A single phenylalanine, the only aromatic residue in the binding site, met both chains of an antibody Fv. It belonged to the target, a zinc finger DksA/TraR C4-type domain-containing protein from Streptomyces. All structures were predicted, and changes in binding were computed from them rather than measured.

Target sequence: MVKNQIIGDRGTRPSPLSSEDLAVLRDDLREQRLFREDQLRQIAALPARTDEPVPGRADEPVRRRSAAQTEVRVKLAASARMVLADVEAALDRIAEGRYGRCQLCRRAIDRDRLMIVPQARYCARCQQVREAGR

Starting design: VH: QVQLQQSGPRLVRPSQTLSLTCAISGDSVTTTGKLWSWIRQSPSRGLEWLGRTFFYGNWRNDYAVSVKSRITVNPDTSRNQFTLQLNSVTPEDTALYYCARERKHRRYLYLDYWGQGTLVTVSS VL: QSALTQPASVSGSPGQSITISCTGTSSKAVRLYGVSWYQQHPDKAPKVLLYDVSKRPSGVSSRFSGSKSGNTASLTISGLQAEDQADYHCSSSQGFRGQVFGGGTKLTVL

Co-folded model of the target and the binder:
């Protein structure tokens, strides 16, 4: 049964955000904020030295933390901070009643995009144009 | 038509980083609406989704709670592939690892193509 | 314990129908949103049978059907055949938390 929008889903037509959609998105954003805060806290609790030896058994070679492990930690923290900032801004937009519009072209952001990336500031096309201009 | 081909080492020592690669043919890692995921399977935990990367205007990642402090999934657009890196592994990370494509249908995702699987053993 | 509950095993005879259930816990962290089903033969990767509860990808037999009522989804295999003997996994899409899977059901064809 498909009374809600058509299910319309041909994927090519944006659906309006219902009050139920906004409640789900707000809850997802709040949970993602807690998740990213905890992620950053766990990363910050790791030892700062990237070349510190990792203790081994007496009959095993001493191991060292690799450059790959440092790169993973740095990328993970940077990604988490960026997402957290976008999540906080999206929650502000919900609280102020202005959520769901692209901040560049002002058109409604596709509902399917918001269900996958609720923190999005721009529609997919405008986001891609912005990234190419950098 | 889409195929996912995995590669990477099968034996990793505790505390090291597990790294696996998934090469894509028949699609592009940059296709909007497709998400590129890693899943593992073990007798004790069954199938376990680990994380994904995807391009939706820019590159984004989502990671499972259980590994969120230790994982990255990265695209390599020049080689049309994506990688898993899992830091600080323990024997509990021993599993059969799969890459897969997630496809959007409306607001839900499902895993429509899977790689062949790579058994990774974490042992001294 | 898995967030989605499936029976550990089911069995049936050729030509009959069987149903495998997948039940979610009603909570914010685990809800039965879009449900997918995967078939996995021994030593093979899983293969999608159904998505969004009941939709079949191209090439999947109409003998496989799906439904959902409340917080339980069901996979029904009609006209059971020997090659249907496999493991069956349900999953539910959980937004940024990814996918959650059931524990799997081993189907034996007698």

The prefixes H: and L: mark the antibody's heavy and light chains, each numbered sequentially, and target residues carry no prefix. The phenylalanine, Phe35, lay against H:Val65, H:Lys68 and L:Phe96. The heavy framework also covered Val72 and Leu76, while CDR-H2 and CDR-H3 faced the stretch from Arg111 to Val117. Each mutant was built on and compared with the running best, and only helpful ones were carried forward.

## Mutant 1: H:G57R

Arginine replaced H:Gly57, a CDR-H2 residue that grazed Arg113, Gln127, Gln128 and Glu131. The mutation was predicted to be harmful. The mutant could not be placed reliably on the target, and one possible reason is that this position had little room for a side chain.

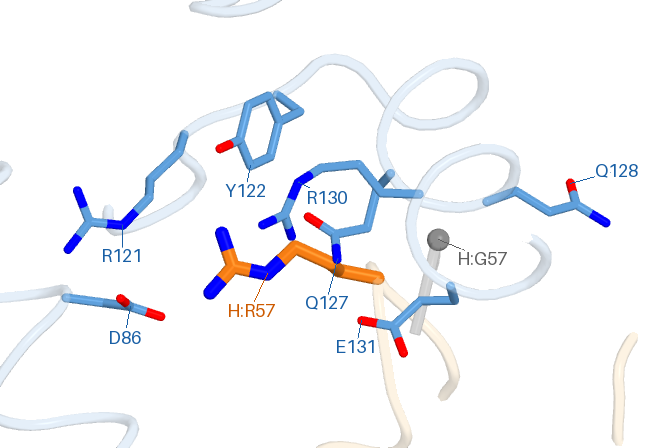
H:G57R overlaid on the earlier design's pose near Gln127, Gln128 and Glu131, with the old residue gray, the new one orange and target residues blue. Here and below, any dashes link polar atoms that lie close in one sampled model; the text goes by what most predictions agree on, which may be fewer bonds.

## Mutant 2: H:R60M/L:K28N

Methionine replaced H:Arg60, which rested on Val117 close to the similarly charged Arg113, and asparagine replaced L:Lys28, a CDR-L1 residue without consistent target contact. Together they were predicted to be harmful. No dependable pose emerged, and the two effects could not be separated.

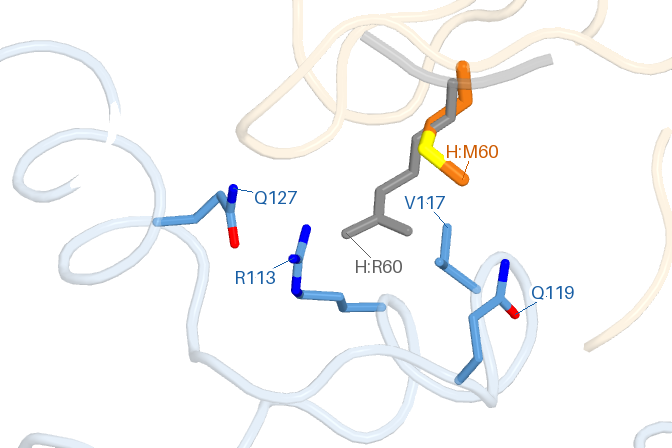
H:R60M with Arg113, Val117, Gln119 and Gln127.

## Mutant 3: H:R60Q

The same CDR-H2 arginine beside Val117 and Arg113 was changed alone, to glutamine. This was also predicted to be harmful, and the binding geometry was again uncertain. Removing the positive charge was not enough, perhaps because glutamine covered Val117 less well.

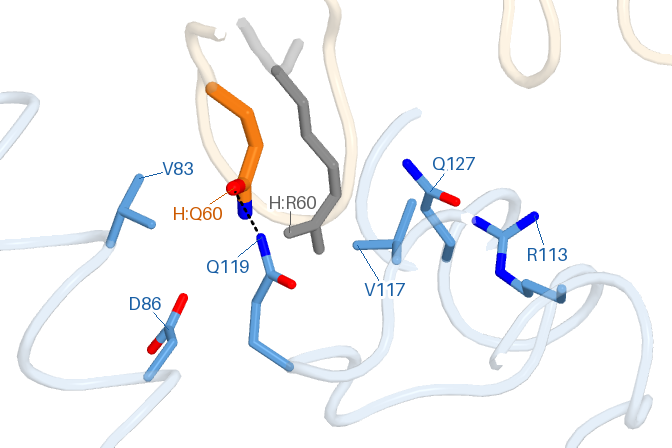
H:R60Q with nearby Asp86, Arg113 and Val117.

## Mutant 4: H:R106N

In CDR-H3, H:Arg106 brushed Asp112 and was exchanged for asparagine. Predicted to be helpful, this mutant became the running best. Asparagine made the same marginal contact, so the gain may have come from removing a positive charge near Arg111.

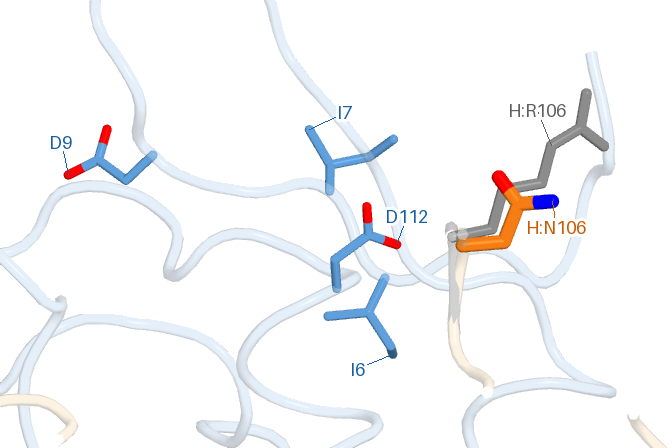
H:R106N with Asp112, Ile6, Ile7 and Asp9.

## Mutant 5: H:N58T/H:R60S

Two CDR-H2 residues, H:Asn58 against Glu131 and H:Arg60 against Val117, became threonine and serine. The pair was predicted to be harmful. H:Thr58 leaned on Gln127 instead, and the short H:Ser60 scarcely reached Val117. Either shift could have contributed.

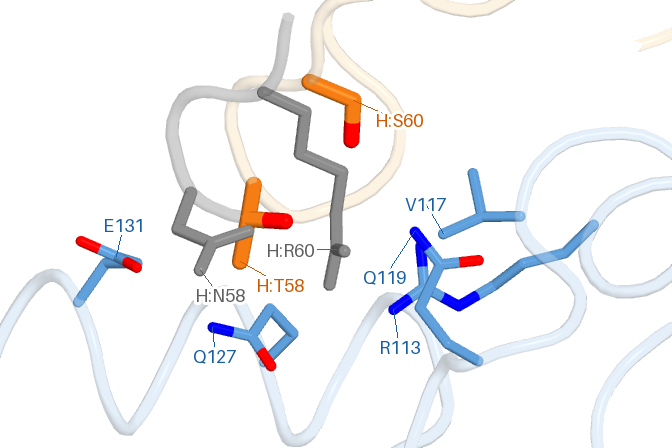
H:N58T/H:R60S with Arg113, Val117, Gln127 and Glu131.

## Mutant 6: H:K34R

Arginine took the place of H:Lys34 in CDR-H1, which had no persistent contact with the target. The exchange was predicted to be harmful. Arginine kept the charge and likewise found no partner, so the contacts left this result unexplained.

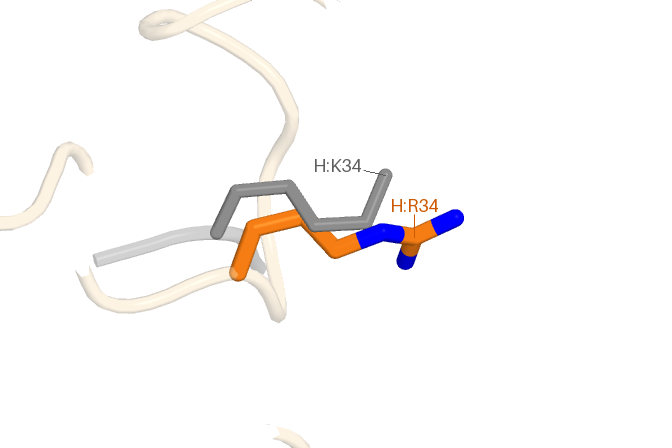
H:K34R, with no target residue near enough to be shown.

## Mutant 7: H:N58R

H:Asn58, which lay against Glu131, was mutated to arginine. This change was predicted to be helpful and joined H:R106N in the running best. H:Arg58 retained the Glu131 contact, lay along Met82 and formed a salt bridge with Asp86. Its length probably let it supply both a nonpolar stem for the methionine and a positive tip for the carboxylate.

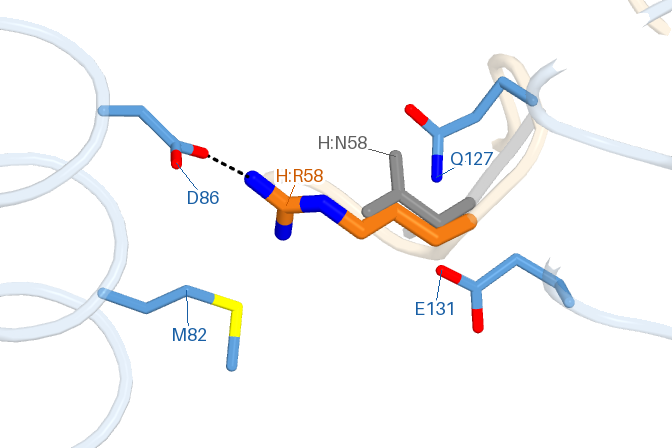
H:N58R with Met82, Asp86, Gln127 and Glu131.

## Mutant 8: H:N61Y

Tyrosine was substituted for H:Asn61, a CDR-H2 residue in faint contact with Arg36 and Ser79. It was predicted to be very harmful. The complex had no reliable pose, possibly because the ring was too large for the space.

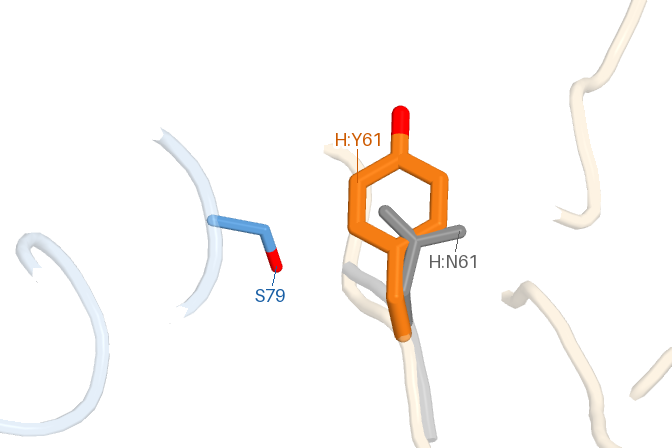
H:N61Y beside Ser79.

## Mutant 9: H:N61T

H:Asn61, still at the edge of Arg36 and Ser79, next became threonine. This was predicted to be harmful, though less so than tyrosine. Both faint contacts remained, but H:Phe55 no longer rested on Gln128. Asparagine may have supported a loop shape that neither replacement preserved.

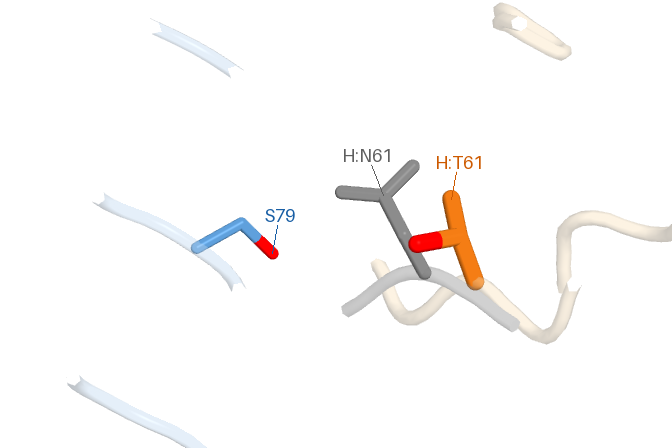
H:N61T beside Ser79.

## Mutant 10: H:R58L

Leucine replaced H:Arg58, which touched Met82 and Glu131 and paired with Asp86. The effect was predicted to be strongly harmful. H:Leu58 sat against Gln127 and Glu131, leaving Met82 and Asp86. H:Arg60 took up a salt bridge with Asp86 and H:Asn61 gained a backbone hydrogen bond to Arg36, but these apparently did not compensate.

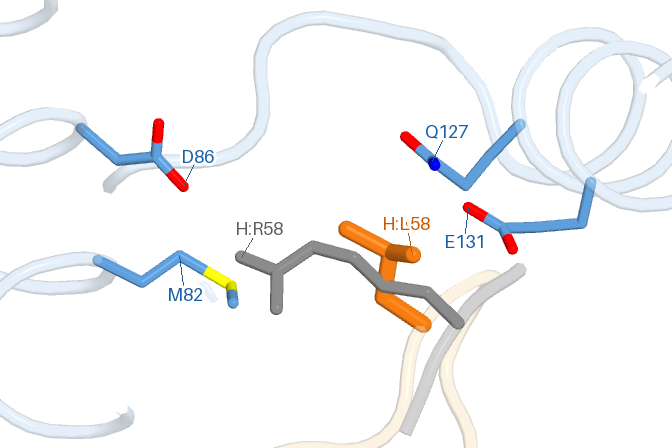
H:R58L with Met82, Asp86, Gln127 and Glu131.

## Mutant 11: H:T32K/H:R58Q

H:Thr32 in CDR-H1, which skimmed Arg113, became lysine, while H:Arg58, the partner of Asp86, became glutamine. The combination was predicted to be very harmful. H:Lys32 made no lasting contact, H:Gln58 only grazed Met82, Gln127 and Glu131, and H:Phe55 came away from Gln128. Loss of the salt bridge was a plausible cause, although the lysine may have added to the cost.

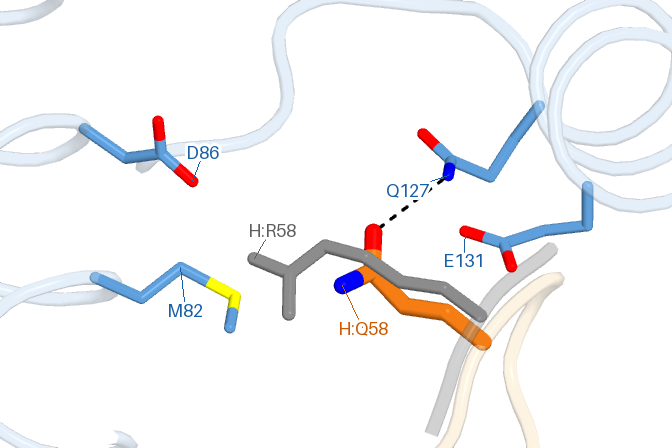
H:R58Q with Met82, Asp86, Gln127 and Glu131.

## Mutant 12: H:R58H

Histidine was placed where H:Arg58 had engaged Met82, Asp86 and Glu131. It too was predicted to be very harmful. The ring made only glancing contact with Gln127 and Glu131, and H:Phe55 lost its packing against Gln128. As with leucine, H:Arg60 paired with Asp86 and H:Asn61 bonded to Arg36. Short and mostly uncharged, histidine was probably a poor substitute for arginine.

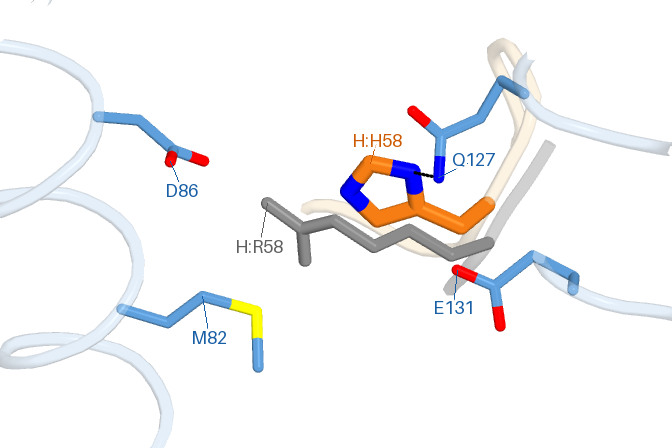
H:R58H with Met82, Asp86, Gln127 and Glu131.

## Mutant 13: H:N106D

H:Asn106, in marginal contact with Asp112, was converted to aspartate. The mutation was predicted to be helpful and was kept alongside H:Arg58. H:Asp106 formed a salt bridge with Arg111, which seemingly outweighed both its proximity to the negative Asp112 and the loss of H:Phe55 packing against Gln128. Because asparagine and aspartate are nearly the same shape, charge was the likely explanation.

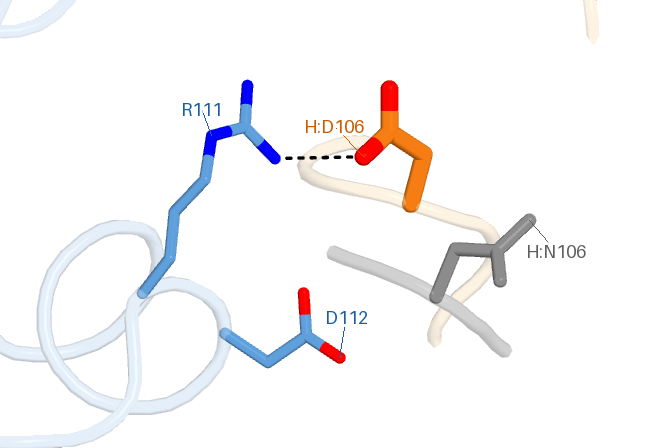
H:N106D with Arg111 and Asp112.

## Mutant 14: H:G57D/H:R58Q

Aspartate replaced H:Gly57, which lightly touched Arg113, Gln127 and Glu131, and glutamine replaced H:Arg58, which engaged Met82 and Asp86. This double mutant was predicted to be harmful. H:Asp57 lay against Gln127, while H:Gln58 kept the Met82 contact and hydrogen-bonded to Asp86. Elsewhere, H:Phe55 met Glu131, and H:Arg60 traded its proximity to Arg113 for a salt bridge with Asp86. These gains presumably did not repay the loss of the charge at H:58, the glycine's flexibility, or both.

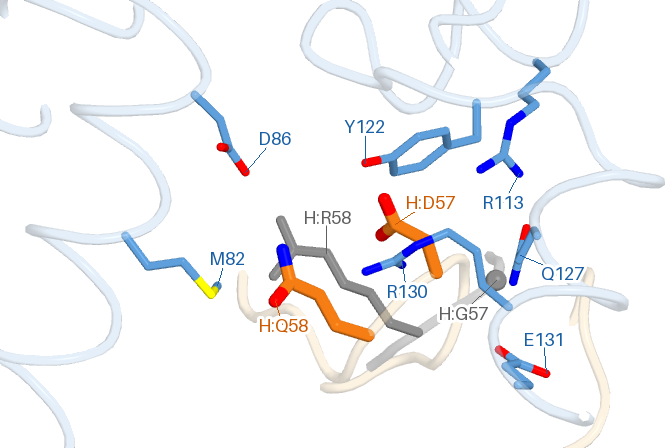
H:G57D/H:R58Q with Met82, Asp86, Arg113, Gln127 and Glu131.

## Mutant 15: H:D106M

H:Asp106, paired with Arg111 and close to Asp112, was changed to methionine. The replacement was predicted to be harmful. H:Met106 merely brushed Asp112, and packing was lost between H:Tyr56 and Ile116 and between L:Phe96 and Asp28. A neutral side chain cannot form the bridge to Arg111, which probably accounted for part of the decline.

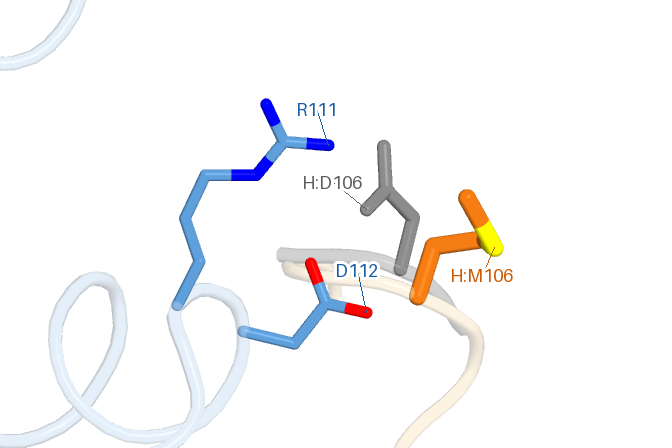
H:D106M with Arg111 and Asp112.

## Mutant 16: H:F55Y/H:R60Y

Tyrosines replaced both H:Phe55, by then without stable target contact, and H:Arg60, which sat on Val117 near Arg113. The pair was predicted to be helpful and was retained. H:Tyr55 just reached Gln128, and H:Tyr60 kept the packing against Val117. A neutral ring may have relieved repulsion from Arg113 while covering the valine better than methionine, glutamine or serine, but neither tyrosine was tested alone.

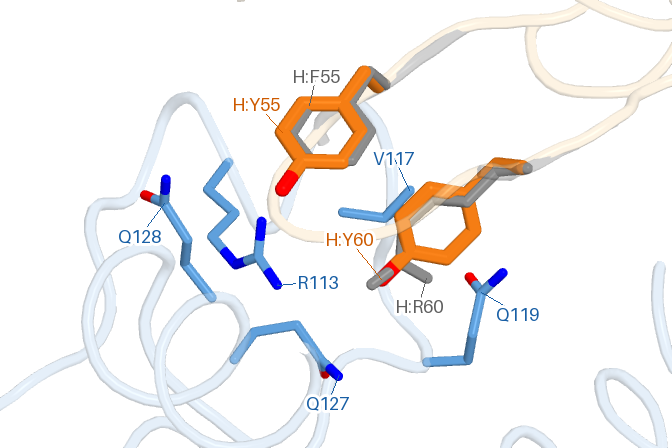
H:F55Y/H:R60Y with Arg113, Val117 and Gln128.

## Overall best design and target preferences

Mutant 16 was the overall best. It differed from the start by H:F55Y/H:N58R/H:R60Y/H:R106D, a set predicted to be very helpful, and its interface was modelled with confidence.

Final design: VH: QVQLQQSGPRLVRPSQTLSLTCAISGDSVTTTGKLWSWIRQSPSRGLEWLGRTFYYGRWYNDYAVSVKSRITVNPDTSRNQFTLQLNSVTPEDTALYYCARERKHDRYLYLDYWGQGTLVTVSS VL: QSALTQPASVSGSPGQSITISCTGTSSKAVRLYGVSWYQQHPDKAPKVLLYDVSKRPSGVSSRFSGSKSGNTASLTISGLQAEDQADYHCSSSQGFRGQVFGGGTKLTVL

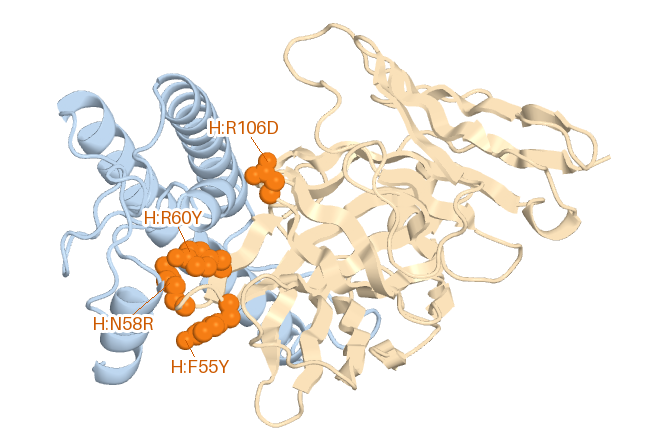
The final complex, with the target pale blue, the antibody pale orange and side chains that differ from the start as orange spheres.

The predictions favored a binder that covered the target's nonpolar patches and matched the charges around them. Unmutated residues provided much of this, although their preferences went untested. H:Val65 and L:Phe96 covered Phe35, H:Tyr63 and H:Thr72 covered Leu76, and H:Phe54 and H:Tyr56 covered Ile116. Salt bridges joined H:Asp62 to Arg36, H:Lys68 to Asp38, H:Lys104 to Asp112 and L:Arg97 to Glu31.

Among the varied positions, the clearest predicted preferences were for a long, positive arginine at H:58, reaching Met82 and Asp86, and a negative aspartate at H:106, facing Arg111. Tyrosine over Val117 at H:60 was favored in combination with tyrosine at H:55. The predictions argued against shorter, neutral residues at H:58, arginine or methionine at H:106, and the nonaromatic replacements tried at H:60. They also favored keeping H:Gly57, H:Asn61 and H:Lys34, where even residues with little or no target contact were costly to replace.